A methionine lies midway along the strand at the heart of this site on a plastocyanin-like domain-containing protein. The starting design, an 83-residue minibinder, lays a strand along either side of that segment, pairing with its backbone and covering its hydrophobic side chains.

Target sequence: MYKGLLGAMIITAADRANPDDTPNDIDREFINLFMVFNENGEDEDEEGHLMHAINGTVFGNLPGLNMKKGDRVRWHFIGMGTEVDLHTPHWHGETVLHQGHRKDVVDLLPGTMTSADMTITNPGIWLYHCHVTDHITAGMIATYQVDE

Starting binder: QDDSEGIFNFFGEGVYEPVNFSEEEVERVVKEFIYKSKDLILEYLTKKGYKVRMLVIYVDEDGVLRQARFNIEDDLSIKVVFI

Predicted structure:
């Protein structure tokens, strides 16, 4: 699974879709994988080489989460891996609508998918990370950037 | 209603290919997976009035993380957009 090709199938009701089949009620969508990677791959004896990663990056190095005030953003999450891959994506600076409720954290179990909708109101650079405490300190942290 | 959107684990255990992918190889692998693994479910969802797309993450030949969208048309042909 490491360093490969992965993704999700997304469906949108035909009467809610643009001509390019994207949803007509959002401006942007992102797909994010939360997974702990063994950087060594072959050698399980080497502790400290576990990447607590969002889309394969750690410690704030995930590029490309750019948006602007007024955007309607759908966040798609993929959980993969083992039982240590219990993750809880969390945002600073905004809340989301998820499964009919206003939340600032979503649950993500390995082997599952979920989506959350965010209306962007606050320009700035905001933290976005797993809310599992030791995953935070191990680098499962990114930022998203909101322009005016 | 509430079921106007959906998301599914499409690849299951994933696709083990070369570490880095060309766009040509991404298109080939994903189209083969769509045709073999989910063909019946895609026909079912389309007949129920859903537009179906795959959002894919891959590492390109330069080691850069990229995305692609594969749209499943009503006739089950596949259009790909590299982002």
């Amino acid at each position: 699974m490491y360093k490969g090709l992965l993704g999700a199938m997304i469906i949108t009701a035909a009467d809610r879709a643009n001509p390019d089949d994207t949803p007509n009620d959002i401006d942007r969508e992102f797909i994010n994988l939360f997974m702990v990677f063994n950087e060594n791959g072959e050698d399980e004896d080497e502790e400290g080489h576990l990447m607590h990663a969002i889309n394969g990056t750690v410690f704030g190095n995930l590029p490309g989460l750019n948006m602007k005030k007024g955007d309607r953003v759908r966040w798609h999450f993929i959980g993969m891996g083992t039982e240590v891959d219990l993750h809880t994506p969390h945002w600073h600076g905004e809340t989301v609508l998820h499964q009919g409720h206003r939340k600032d954290v979503v649950d993500l179990l390995p082997g599952t998918m979920t989506s959350a909708d965010m209306t962007i109101t606050n320009p700035g650079i905001w933290l976005y990370h797993c809310h599992v405490t030791d995953h935070i300190t191990a680098g499962m942290i990114a930022t998203y950037q909101v322009d005016e | 209603q509430d079921d106007s959107e959906g998301i599914f684990n499409f690849f299951g255990e994933g696709v083990y290919e070369p570490v880095n992918f060309s766009e040509e190889e991404v298109e080939r692998v994903v189209k083969e997976f769509i045709y073999k693994s989910k063909d019946l479910i895609l026909e079912y969802l389309t007949k129920k009035g859903y537009k179906v797309r795959m959002l894919v993450i891959y590492v390109d030949e330069d080691g850069v993380l990229r995305q692609a969208r594969f749209n499943i048309e009503d006739d089950l042909s596949i259009k790909v957009v590299f982002i």

Every verdict on binding here traces back to a predicted interface, so structures and outcomes alike are computed, not measured. Mutations are always in the binder, and each mutant is compared with the parent, the best design so far.

What happens with E5->D, F11->W, L45->K and I72->T? Loop residue E5 forms a salt bridge with target R74, first-strand F11 lies against target L5, L6 and G7, helical L45 covers target M9 and I11, and third-strand I72 grazes target D21.

Prediction: The mutant is far less likely to bind, by the model. The binder shifts, and none of the new residues holds a steady target contact. Losing both the salt bridge and hydrophobic cover probably matters, though no single mutation can be blamed.

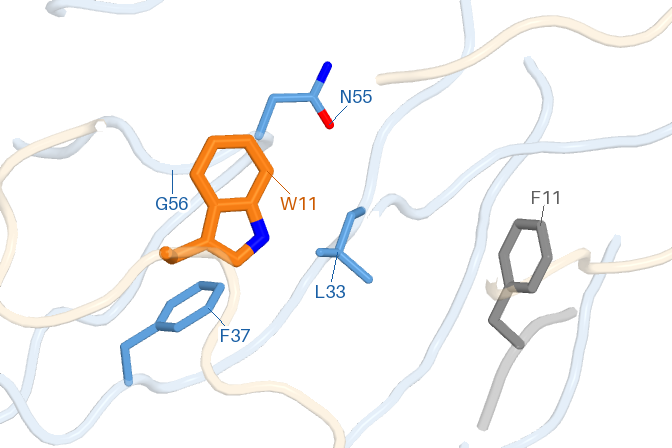
F11->W, with the old binder laid onto the new pose, showing the old side chain in gray, the new in orange and target L33, F37, N55 and G56 in blue. Each close-up shows one of several predicted models, with close polar atoms joined by dashes; the text goes by what most predictions agree on, which may be fewer bonds.

What does S4->V do alone? S4, in the opening loop, shares a backbone hydrogen bond with target A13 and rests against target R16.

Prediction: The calculation disfavors it. V4 only brushes target I11, and binder E5 loses its hydrogen bond to target T12, although binder D3 gains a salt bridge with target R16. A branched, nonpolar side chain may unsettle this loop.

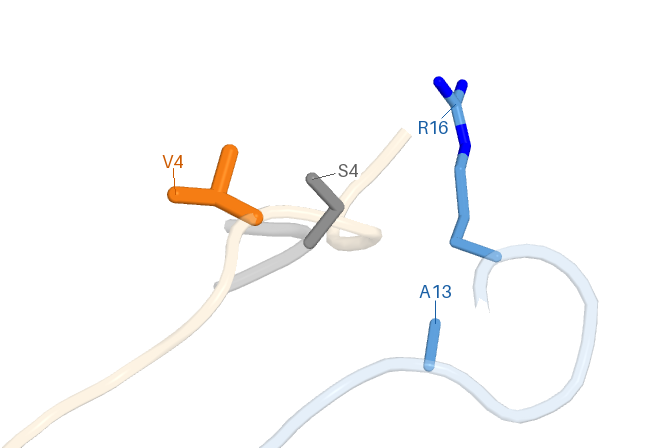
S4->V beside target A13 and R16.

How do N9->G, P18->D, E73->K and K79->R fare together? First-strand N9 touches target M113, and third-strand E73 sits near the like-charged target D21. Loop residue P18 and fourth-strand K79 have no steady target partner.

Prediction: This mutant is favored by the calculation and becomes the parent. G9 pairs with the backbone of target M9, D18 forms a salt bridge with target K3, and K73 forms one with target D21; R79 stays out of contact. Binder E13 also gains a backbone bond to target L5. Longer strand pairing and better matched charges plausibly share the credit.

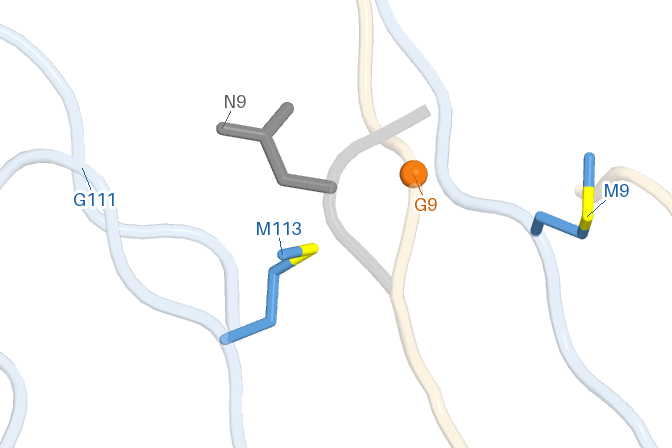
N9->G with target M9, G111 and M113.

What about L45->F, where the helix's leucine now touches target I11?

Prediction: Binding is about as likely as before, by the model, so the parent stays. F45 reaches target M9 as well as I11, but this extra hydrophobic cover brings no evident benefit.

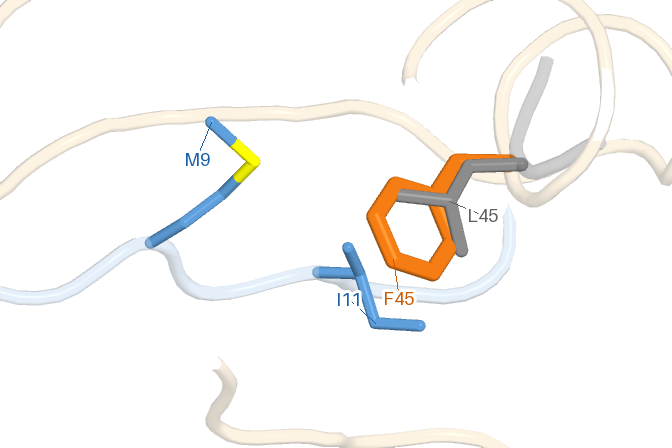
L45->F near target M9 and I11.

What follows from G6->I, E13->A and Y50->F? Loop residue G6 and first-strand E13 make backbone bonds to target I11 and L5, respectively, while second-strand Y50 lies over target I11, T12 and A13.

Prediction: By the model, the mutant is less likely to bind. Both backbone bonds survive, and A13 adds one to target Y2. However, F50 leaves target T12, binder S4 loses a hydrogen bond to target R16, and binder E5 moves from near target D25 to near E29. A rearranged opening loop could be the cost.

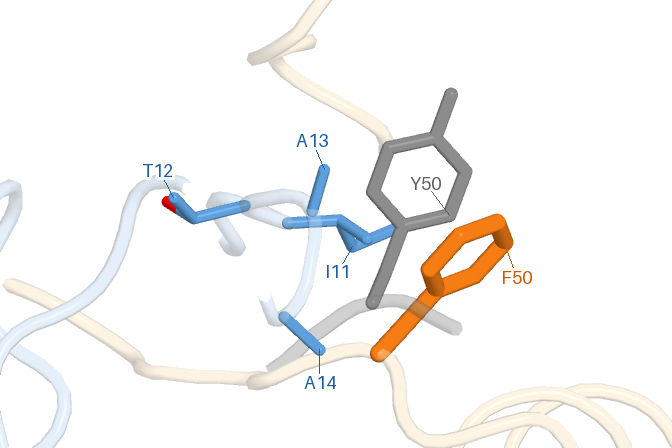
Y50->F alongside target I11, T12, A13 and A14.

And Y50->W with Y58->R and L65->M? Y50 covers target I11 through A13, Y58 on the same strand rests on target L5, and third-strand L65 meets target Y2.

Prediction: The combination is disfavored by the calculation. W50 keeps the tyrosine's partners and M65 turns to target N55, but R58 only skims target G4 and L5. Replacing a ring with a charge beside that leucine is a plausible, though unisolated, cause.

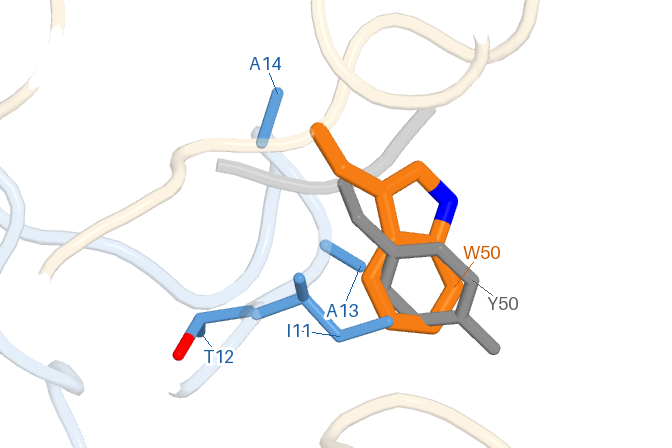
Y50->W with target residues I11 through A14.

Where do F8->V, L45->K and I57->N lead? First-strand F8 pairs with the backbone of target M9 and, like L45, touches target I11. Second-strand I57 contacts target Y2, L6 and N55.

Prediction: The model finds this mutant more likely to bind, and it is the new parent. V8 keeps the backbone bond and fits against target M9 and I11. N57 retains strand pairing with target L6 and adds a hydrogen bond to the backbone of target I31. K45 leaves the interface, while binder Y44 picks up target I11. Valine's preference for strands and the new polar contact may both help, and position 45 evidently need not be hydrophobic.

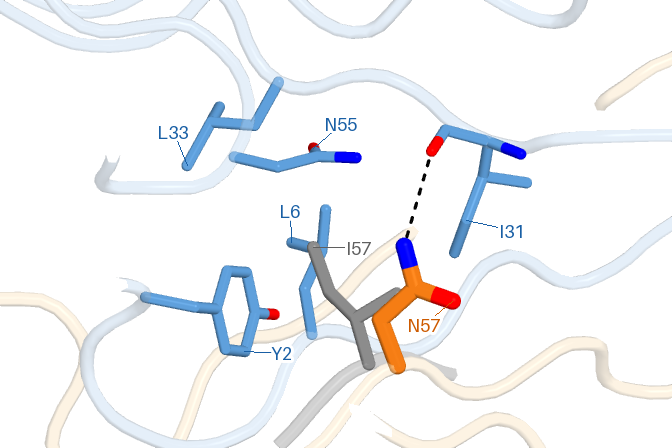
I57->N among target Y2, L6, I31, L33 and N55.

What is the effect of F10->L, Y16->F, Y50->P and K51->Y? First-strand F10 sits on target I78, M80, G111 and M113, and loop residue Y16 on target M35 and F37. Y50 covers target I11 through A13, and its neighbor K51 pairs with the backbone of target T12.

Prediction: The calculation strongly disfavors the mutant. It yields no reliable placement, so there are no new contacts to read. Proline lacks an amide hydrogen and bends strands, making P50 a reasonable suspect, but the others cannot be cleared.

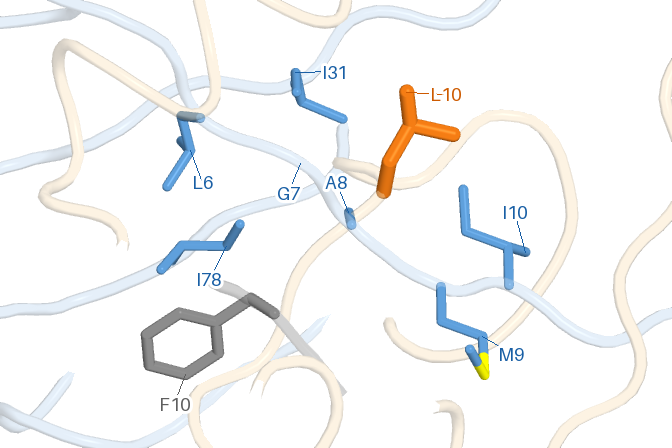
F10->L, with the mutant laid onto the earlier design's pose, near target L6 through I10, I31 and I78.

How does the model treat E5->K, V8->Y, D18->E and R69->I? E5 forms a salt bridge with target R74, as third-strand R69 does with target D20. V8 lies on target M9 and I11, and D18 now just grazes target K3.

Prediction: It rates the mutant less likely to bind. K5 pairs with target D25 but faces the positive R16 and R74, E18 nears the negative target E39, and I69 loses contact. Y8 gives up its backbone bond and moves to target I10, H76, M113 and S115. Charge repulsion and lost strand pairing probably contribute.

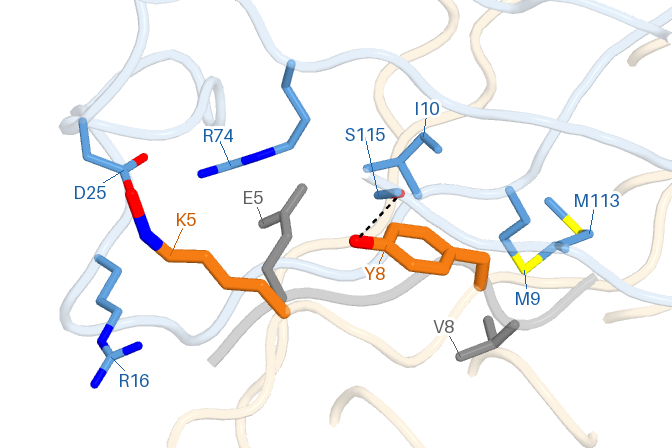
E5->K and V8->Y with target M9, I10, R16, D25, R74, M113 and S115.

What comes of R53->W by itself? This second-strand arginine pairs with the backbone of target I10, hydrogen-bonds to target T12 and D21, and forms a salt bridge with target E29.

Prediction: The calculation favors the mutation, which is carried forward. W53 loses the salt bridge but preserves the hydrogen bonds, and it lies against target I10, D21, T22 and E29. Tryptophan likely suits this partly polar patch because it combines a broad ring with a hydrogen-bond donor. Binder E5 also gains a salt bridge with target R16.

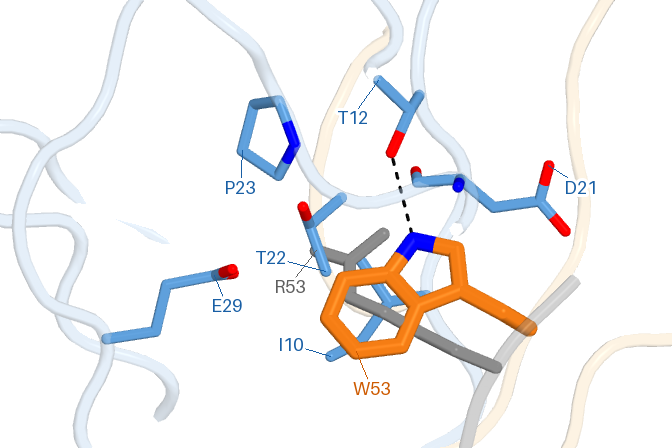
R53->W amid target I10, T12, D21, T22, P23 and E29.

What if E5->Y, F10->V, I41->V and W53->Y are combined? E5 bridges target R16 and R74, F10 covers the patch around target I78 and M80, helical I41 touches target M9, and W53 hydrogen-bonds to target T12 and D21.

Prediction: Binding becomes less likely, by the model. Y5 loses the salt bridges, V10 retains only target I78 and M113, and V41 still meets target M9. Y53 hydrogen-bonds to target E29 in place of T12 and D21. Lost charge pairing and smaller packing surfaces are the likely costs.

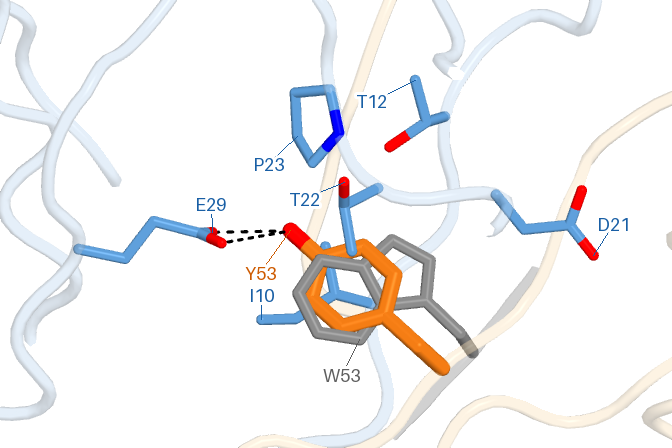
W53->Y with target I10, T12, D21, T22, P23 and E29.

How about S4->Y, F10->Y, F11->E and L55->V? S4 now skims target I11, F10 occupies the target's I78 patch, and F11 lies on target L5 and pairs with target G7. Second-strand L55 pairs with target A8 and touches target I31.

Prediction: This mutant is heavily disfavored by the calculation. Y4 remains peripheral and V55 keeps its partners, but Y10 takes over the backbone bond to target G7 while E11 moves to target M80. The first strand appears to slip out of register, perhaps because glutamate is a poor cover for leucine.

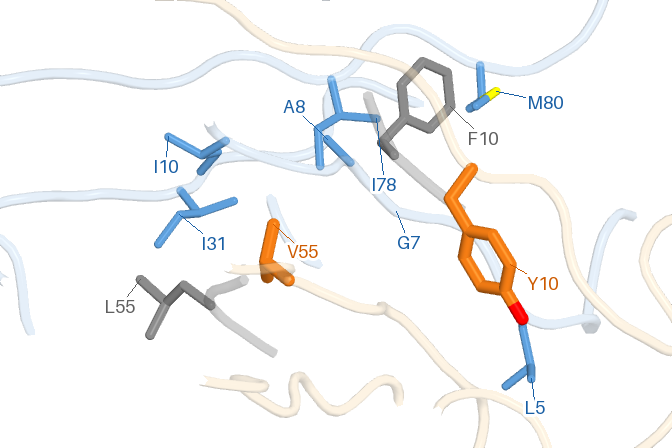
F10->Y and L55->V near target L5, G7, A8, I10, I31, I78 and M80.

What do E5->P, F11->N and V59->L change? E5 engages the target's arginines, F11 its L5 and G7, and second-strand V59 its Y2, K3 and G4.

Prediction: They leave the design much less likely to bind, by the model. P5 touches target R74 with no charge to offer, N11 has no lasting contact, and L59 keeps only the backbone bond to target G4. Losses spread along the interface probably add up.

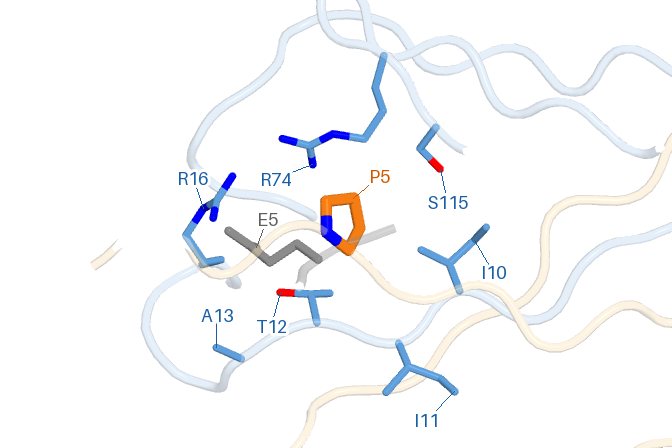
E5->P beside target I10 through A13, R16, R74 and S115.

What results from D3->S, G6->N, E13->W and M54->F? Loop residue D3 brushes target G100, G6 and E13 pair with the target backbone at I11 and L5, and second-strand M54 lies along target G7, A8 and M9.

Prediction: The calculation disfavors this set by a wide margin. The binder repositions: S3 reaches target R74 and D117, N6 turns to target R16, W13 pairs with target G7, and F54 retains only target M9. With binder V8 now bonded to target I11, a displaced strand register seems the likely trouble.

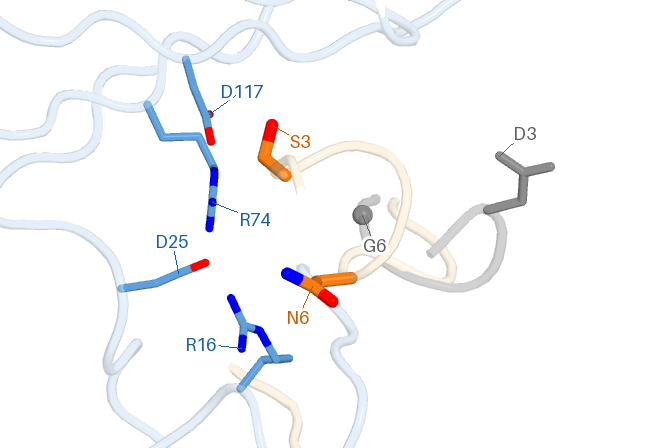
G6->N and D3->S, with the old binder laid onto the new pose, near target R16, D25, R74 and D117.

How do D3->T, S4->W, G6->Y and F10->V compare with the parent? D3 and S4 hardly meet the target, G6 pairs with its I11, and F10 covers its I78 patch.

Prediction: The model makes binding far less likely. T3 stays marginal, W4 meets target T12 and S115, and V10 moves to target L6 and M80. Y6 abandons its backbone bond for the surface around target H76 and M113, and binder E5 pairs with target I11 instead. The added bulk may force the segment out of step.

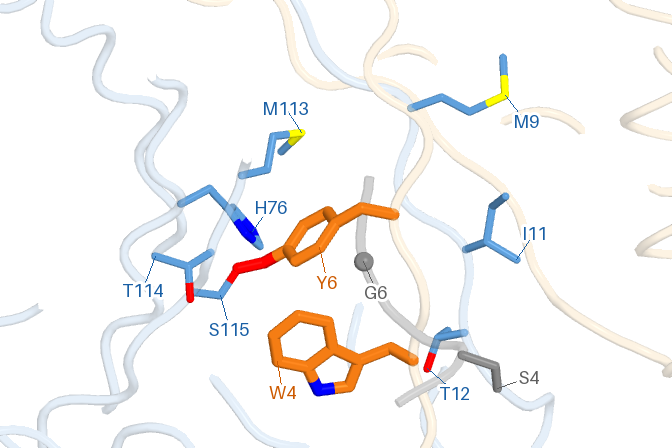
G6->Y and S4->W with target M9, I11, T12, H76 and M113 through S115.

What about D2->P, V8->M and G9->F? Loop residue D2 forms a salt bridge with target R16, while V8 and G9 both bond to the backbone of target M9.

Prediction: The mutant is sharply disfavored by the calculation. P2 loses the salt bridge, M8 swings to target I10, H76 and M113, and F9 keeps its backbone bond while taking over the packing against target I11. Here too, larger side chains seem to realign the strand.

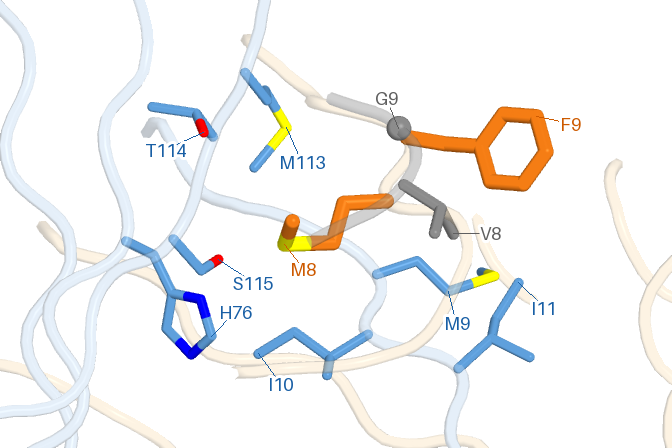
V8->M and G9->F near target M9, I10, I11, H76 and M113 through S115.

What happens with Q1->S, E13->R, S37->D and K51->E? Terminal Q1 touches target D117, and helical S37 grazes target M9. E13 and K51 pair with the target backbone at L5 and T12.

Prediction: The calculation has no clear preference, and the parent is kept. S1 and D37 make only glancing contact. R13 and E51 preserve their backbone bonds, which may explain why the charge reversals are tolerated, even with E51 near the like-charged target D21.

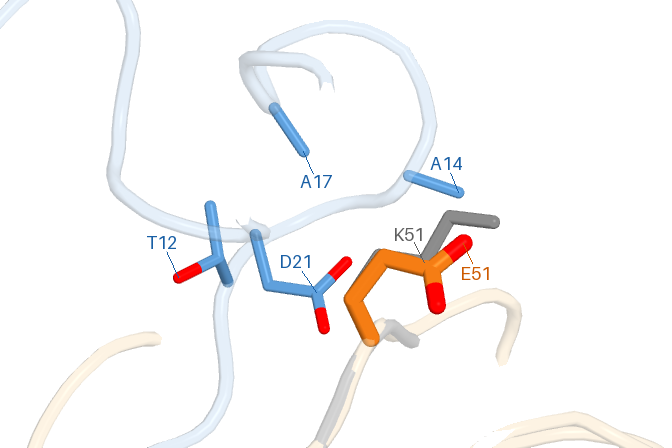
K51->E with target T12, A14, A17 and D21.

Which design comes out best? It is the one carrying F8->V, N9->G, P18->D, L45->K, R53->W, I57->N, E73->K and K79->R. By the model, it is far more likely to bind than the start, and its interface is confidently predicted.

Final binder: QDDSEGIVGFFGEGVYEDVNFSEEEVERVVKEFIYKSKDLILEYKTKKGYKVWMLVNYVDEDGVLRQARFNIKDDLSIRVVFI

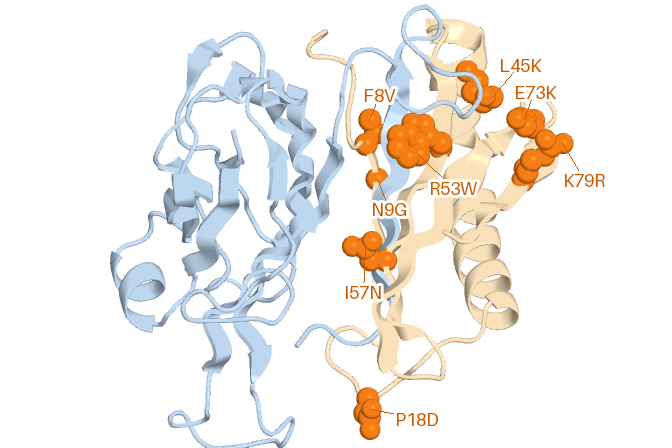
The whole final complex, with the target in pale blue, the binder in pale orange and side chains that differ from the start as orange spheres.

What does this target want from a binder? The predictions favor backbone pairing along both sides of the target stretch from K3 to A14, mainly through binder positions 6 to 13 and 49 to 59. Small residues at binder G6, V8 and G9 appear to preserve that alignment. The preferred hydrophobic cover places binder F10 on target I78 and M80, binder F11 and Y58 on target L5, and binder Y50 on target I11. Tryptophan at 53 is the only gain isolated to a single mutation. At the edges, the favored design sets acidic binder D2, E5 and D18 against the target's R16, R74 and K3, and binder R69 against target D20.

The predictions argue against valine at binder position 4, bulk at 6 or 9, polar replacements at 11, proline at 50 and removal of the acid at 5. Apart from the valine, these warnings come from combined mutations and remain inferences.